Engineer: The target is a phosphoribosyltransferase from a Desulfurococcaceae archaeon: MSASKEILYVSWSEIHRALGMLASKVLLHGKPDVLVIIAKGGLVPGRILADFINIEDIGFIEVKFYKSIGVRGEKPYMKSASLPPLTDKNVLVVDDVVDSGRTMQLVVEYLSGYKVKSTRTLTIYVKPWSSYIPDYYYAQTTKWIIFPWEVCEAMREGVAEKDMFRELSSYCEV

The starting design is a 75-residue minibinder: DEDKEEFKKFLSDSFGSLDEFYDWYESLSEEEKEEYKASFFDRYSKPSFEPYKELLERIKNGEGGLDLDELFKLA

Here is the predicted structure of the unmutated complex.
């Protein structure tokens, strides 16, 4: 399924507000013990969320995709994981967007191999075609999302047209 | 009818724009539409969707005669 050609530019202030609202929803179910950040997309959201919910135990997971013979499309794999102890812990997994759902599905399945007490998932945006909907999200959209931390990626993709991005484009590695 | 209005509210609460959702859904091939419908209820089965749990279960079970084909045409 293909994304809309329309672009959704997200400001830093909107990101901050969205994660504050999400933190409130997370806390209604009880403060998680461990925050697991999916790199790179989850790095900034995770840092902001960690502040709102006052959590210190943080893990990191990186997922990559590759094509396998006989498998339609790209297949995800765990590139690396750096995790604190998870036994009997309530875990909250964070990324910026869920698109296909395959990354989040892989991570949730990976964490189920530990004796966690629970695993919940959070992103800011979700694509409606995703096979996985997070427990917490700010909004669903079909649009191509440009987060404020993605200026250079947006410029390299040829999609950034806002004056703010033009100001910063001279700093981008091409 | 009340279920139709509640479903519109569910979509509005779950998506940023109903027009965006309906435009996207109508752009799908018939195979893609069937794939989306087949997995729809599993996507929204988590506790975070509890306000709509009974509605979605009624629709999943065919109660009231509504199904996703009818509900996705409400744009």
């Amino acid at each position: 399924m293909s994304a809309s050609k329309e672009i959704l530019y997200v400001s830093w202030s909107e990101i901050h507000r969205a994660l504050g609202m999400l933190a409130s929803k997370v806390l209604l179910h009880g403060k998680p013990d461990v925050l697991v950040i999916i790199a790179k997309g989850g790095l900034v959201p995770g840092r902001i969320l960690a502040d709102f919910i006052n959590i210190e135990d943080i893990g990191f997971i990186e997922v990559k995709f590759y094509k396998s013979i006989g498998v339609r499309g790209e297949k995800p794999y765990m590139k690396s994981a750096s995790l604190p102890p998870l036994t009997d812990k309530n875990v909250l997994v964070v990324d910026d967007v869920v698109d296909s759902g395959r990354t989040m599905q892989l991570v949730v399945e990976y964490l189920s191999g530990y004796k966690v007490k629970s695993t919940r998932t959070l992103t800011i945006y979700v694509k409606p075609w995703s096979s996985y909907i997070p427990d917490y999200y700010y909004a669903q959209t079909t649009k191509w999302i440009i987060f404020p931390w993605e200026v250079c990626e947006a410029m390299r993709e040829g999609v950034a047209e806002k004056d703010m991005f033009r100001e910063l484009s001279s700093y981008c590695e091409v | 009818d009340e279920d139709k209005e509640e479903f519109k509210k569910f979509l509005s609460d779950s998506f940023g724009s109903l027009d965006e959702f309906y435009d996207w859904y109508e752009s799908l091939s018939e195979e893609e539409k069937e794939e989306y419908k087949a997995s729809f209820f599993d996507r929204y089965s988590k506790p975070s969707f509890e306000p709509y749990k009974e509605l979605l279960e009624r629709i999943k079970n065919g109660e009231g005669g509504l199904d996703l084909d009818e509900l996705f045409k409400l744009a």

Where is the site?

Analyst: Mainly along the target's loops from Pro128 to Lys143, with Leu8 on a strand. All structures and shifts in binding here come from computation, not measurement. The starting design has no reliable pose, so its contacts are unknown.

Engineer: What about E20D/W24L, both in the binder's second helix?

Analyst: The mutant scores below the start. It has no dependable pose either, so contacts cannot explain why.

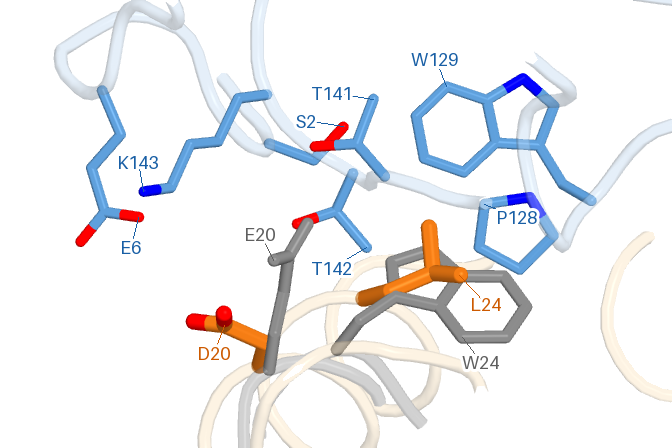
W24L and E20D near target Trp129 and Thr142, with old side chains gray, new ones orange and target residues blue. The close-ups each come from a single predicted structure, whose polar contacts are dashed; the text counts only contacts that most of the models share.

Engineer: And E20I/K46R, which also alters a binder loop?

Analyst: Predicted binding is reduced, and the placement remains uncertain.

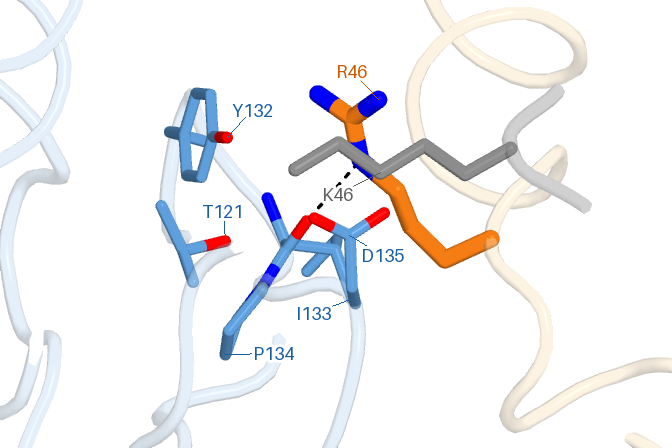
K46R near target Tyr132, Ile133 and Asp135.

Engineer: E20Q/E32R removes acids from the second and third helices. How does it fare?

Analyst: It is inferior by the score, again with no trustworthy pose to interpret.

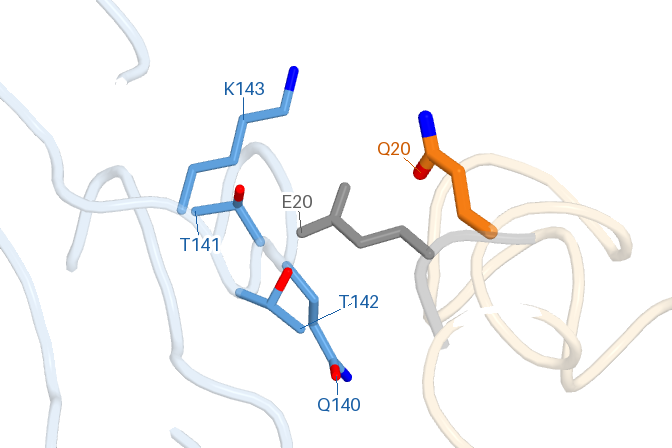
E20Q near target Thr141, Thr142 and Lys143.

Engineer: What of R43L/S48Q, in the third helix and the following loop?

Analyst: The pair is predicted to be beneficial and becomes the best design so far. A pose emerges: binder Leu43 rests against target Ser131 and Ile133, while Gln48 hydrogen-bonds to the Pro134 backbone and touches Asp135. Leucine plausibly suits the nonpolar Ile133 better than arginine does, though either change could drive the gain.

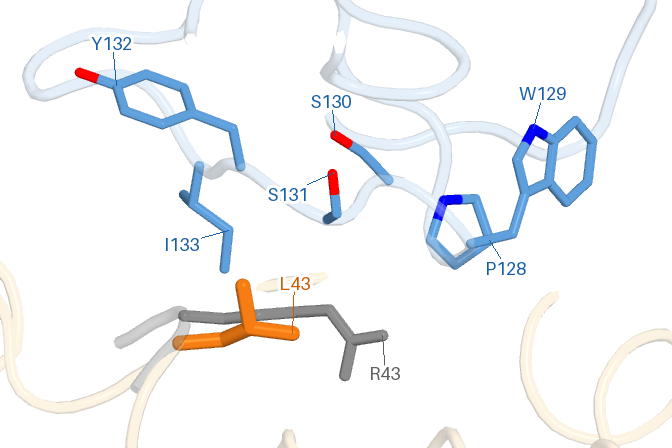
R43L near target Ser131 and Ile133.

Engineer: On that background, S17D? Binder Ser17 is a loop residue with no persistent target contact.

Analyst: Predicted binding is greatly improved, so this change is carried forward too. Asp17 makes no lasting contact either. It might stabilize the start of the second helix, as aspartate often does, but the contacts do not explain the gain.

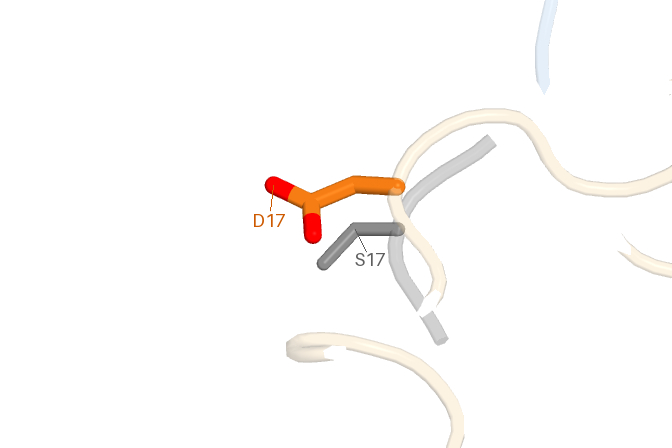
S17D, with no target residue near enough to draw.

Engineer: Next, W24L/Q48D. Binder Trp24 lies against target Pro128, Trp129 and Thr142, and Gln48 meets Pro134 and Asp135.

Analyst: This scores far below the best design so far, and the pose becomes unreliable. Leucine offers less surface than tryptophan, while aspartate cannot donate glutamine's hydrogen bond and may repel Asp135. Either could be responsible.

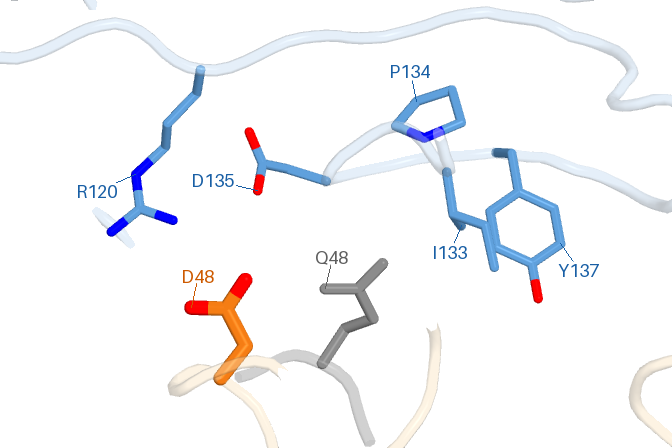
Q48D, overlaid on the earlier design's pose, near target Pro134 and Asp135.

Engineer: How about F15T/E20Q? Binder Phe15, in a loop, contacts target Pro128 and Gln140 and pairs backbones with Gln140. Glu20 hydrogen-bonds to Thr141 and Thr142 and leans on Lys143.

Analyst: The combination is computed to be strongly unfavorable. Thr15 keeps Gln140 but loses Pro128, and Gln20 keeps its hydrogen bonds but loses Lys143. Binder Ser14 also gives up its backbone bond with Gln140. Losing the ring, the charge or both probably loosens this region.

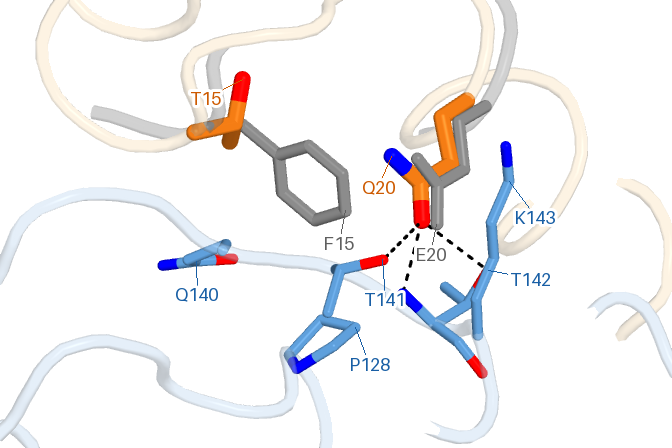
F15T and E20Q near target Pro128, Gln140, Thr142 and Lys143.

Engineer: Y44T/K46Y? Binder Tyr44 covers target Ile133 and hydrogen-bonds to Gln140. Lys46 bonds to Tyr132 and the Ile133 backbone, and forms a salt bridge with Asp135.

Analyst: The mutant is far inferior by the score. The binder adopts a different pose, with Tyr46 against target Leu27 and Thr44 holding nothing consistently. The lost interactions probably helped fix the earlier placement.

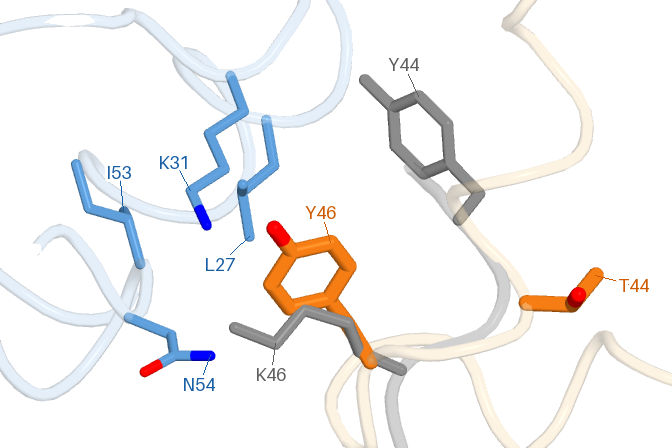
Y44T and K46Y near target Leu27 and Lys31, with the old binder overlaid on the new pose.

Engineer: What does E20D do alone? Glu20 reaches target Thr141, Thr142 and Lys143.

Analyst: Predicted binding is reduced. Asp20 still hydrogen-bonds to Thr142 but lets go of the other two, suggesting that it is too short in this setting.

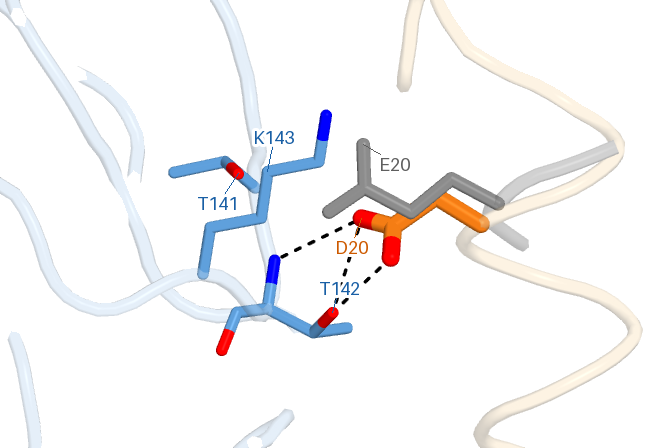
E20D near target Thr141, Thr142 and Lys143.

Engineer: And K46N alone, replacing the lysine that engages target Tyr132, Ile133 and Asp135?

Analyst: It is predicted to be highly deleterious, leaving no credible pose. Asparagine can hydrogen-bond, but it lacks lysine's reach and positive charge, which likely matter beside Asp135.

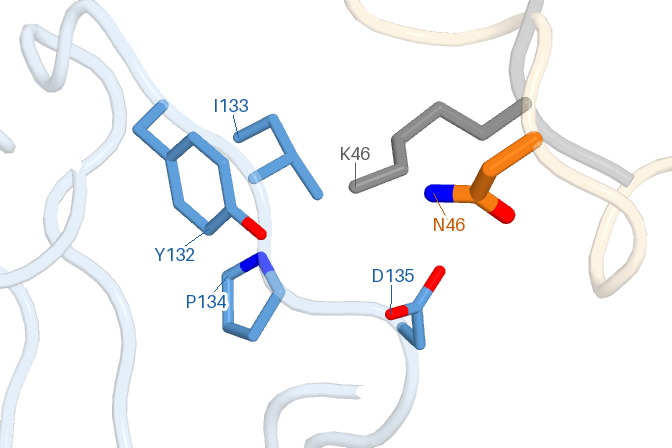
K46N near target Tyr132, Ile133 and Asp135.

Engineer: F15I/F49V swaps binder loop aromatics for branched side chains. Phe15 sits on target Pro128 and Gln140, and Phe49 on Ile133.

Analyst: It scores far below the best design so far, with no settled placement. Hydrophobicity alone seems insufficient at one or both positions, perhaps because flat rings cover more surface.

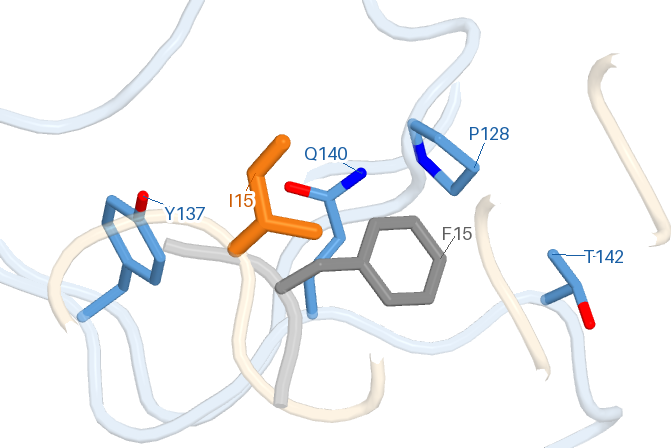
F15I near target Pro128 and Gln140.

Engineer: What about L43F, where the binder's leucine meets target Ser131 and Ile133?

Analyst: That is computed to be very unfavorable, and confidence in the pose is lost. The space may fit leucine but not a larger, rigid ring.

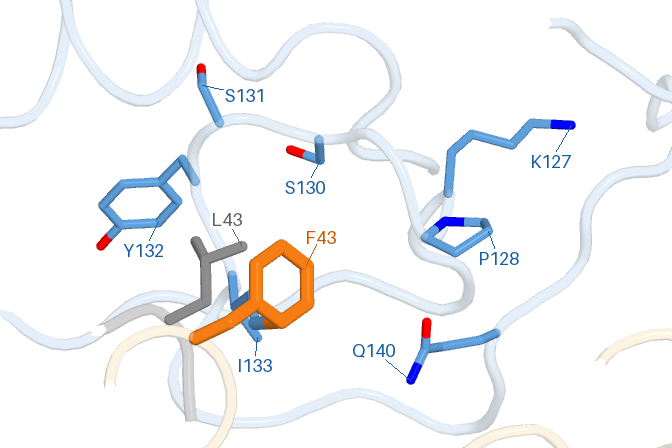
L43F near target Ser131, Tyr132 and Ile133.

Engineer: Suppose it comes with a first-helix change, as S14A/L43F? Binder Ser14 makes backbone hydrogen bonds with target Tyr137 and Gln140.

Analyst: Predicted binding is sharply reduced, and the pose is again uncertain. L43F does that by itself, so this says little about alanine at 14.

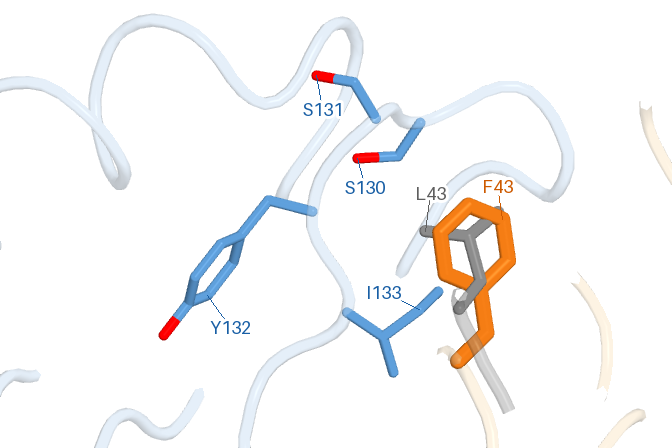
L43F near target Ser130, Ser131 and Ile133.

Engineer: F15L/L43A shrinks the binder residues that contact target Pro128 and Gln140, and Ser131 and Ile133, respectively.

Analyst: The result is far inferior by the score and has no reliable pose. Both smaller side chains could leave gaps, but their effects cannot be separated.

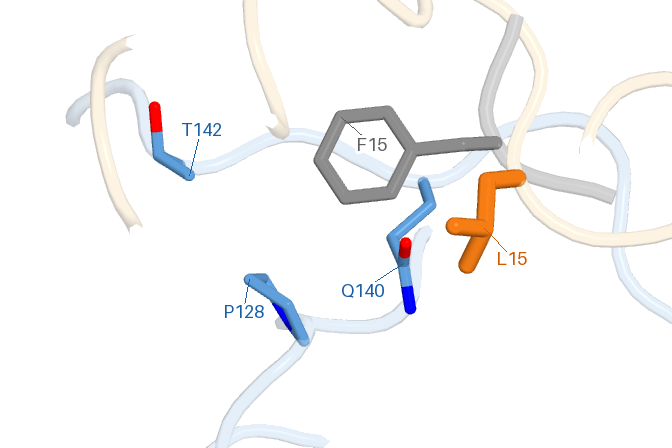
F15L near target Pro128, Gln140 and Thr142.

Engineer: And S14Q/G16L? Binder Ser14 has those bonds with Tyr137 and Gln140, while Gly16, in the loop, has no regular partner.

Analyst: Predicted binding is improved, making this the best design so far. Gln14 hydrogen-bonds to target Tyr137, and Leu16 nestles against Leu8, Ala139 and Thr141. Both pair backbones with Gln140, which Phe15 no longer does. Covering a largely nonpolar patch with leucine is a plausible reason, though neither change appears alone.

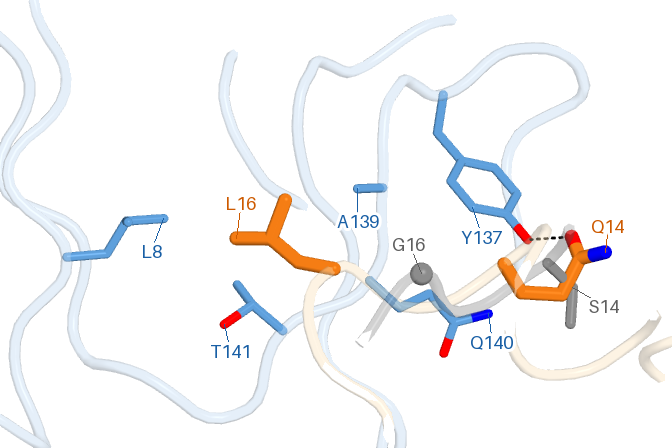
S14Q and G16L near target Leu8, Tyr137, Ala139, Gln140 and Thr141.

Engineer: From there, F15Q/E20Y? Binder Phe15 still touches target Pro128 and Gln140. Glu20 bonds to Thr141 and the Thr142 backbone, and lies against Lys143.

Analyst: This is predicted to be strongly deleterious, with no dependable placement. Polar glutamine may cover Pro128 poorly, and tyrosine may crowd the threonines.

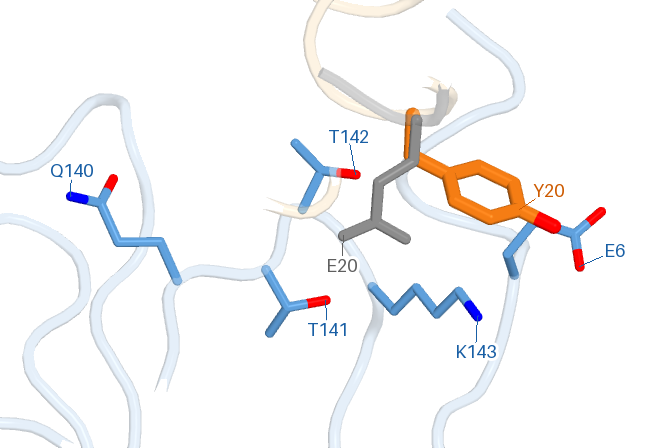
E20Y near target Thr141, Thr142 and Lys143.

Engineer: What does E20D do on this background, starting from those same Glu20 contacts?

Analyst: Predicted binding is essentially unchanged, and Glu20 stays. Asp20 loses the threonine bonds and comes near the like-charged target Glu6, but forms a salt bridge with Lys143. That bridge, absent in the earlier E20D mutant, may compensate.

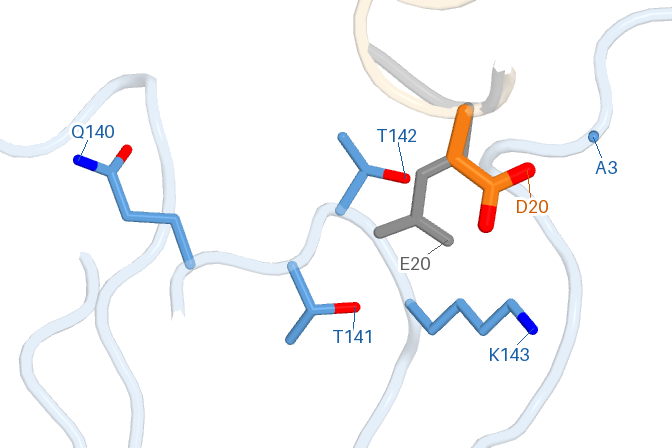
E20D near target Thr141, Thr142 and Lys143.

Engineer: Which design is best overall?

Analyst: The one carrying S14Q/G16L/S17D/R43L/S48Q, which scores far above the start and has a confidently predicted interface: DEDKEEFKKFLSDQFLDLDEFYDWYESLSEEEKEEYKASFFDLYSKPQFEPYKELLERIKNGEGGLDLDELFKLA

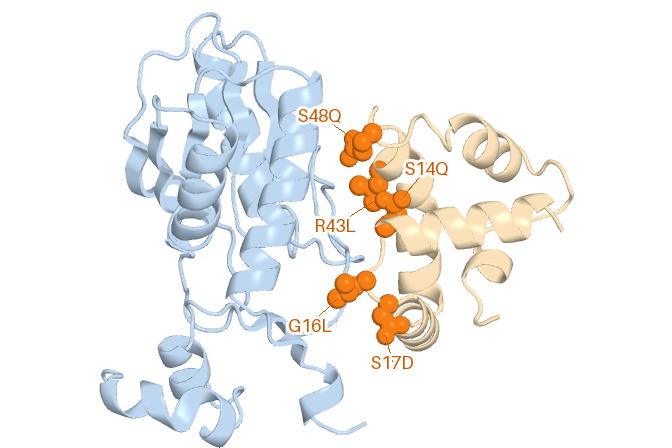
The whole final complex, with the target pale blue, the binder pale orange and side chains differing from the start as orange spheres.

Engineer: So what does this target want from a binder?

Analyst: The predictions favor two groups of contacts. In one, binder Phe15 and Trp24 put aromatic rings against target Pro128, while Gln14 and Leu16 pair backbones with Gln140 and Leu16 covers Leu8 and Ala139. An acid at 20 meets Thr141 to Lys143, with glutamate the safer choice across backgrounds. Asp17 helps without a steady contact.

In the other, binder Leu43, Tyr44 and Phe49 surround target Ile133. Lys46 supplies a long, positive side chain for Asp135, and Gln48 a hydrogen-bond donor for the Pro134 backbone.

The clearest things to avoid are phenylalanine at 43 and asparagine at 46. Replacing the interface aromatics or putting an acid at 48 also looks unfavorable in the predictions, though that evidence comes only from paired changes.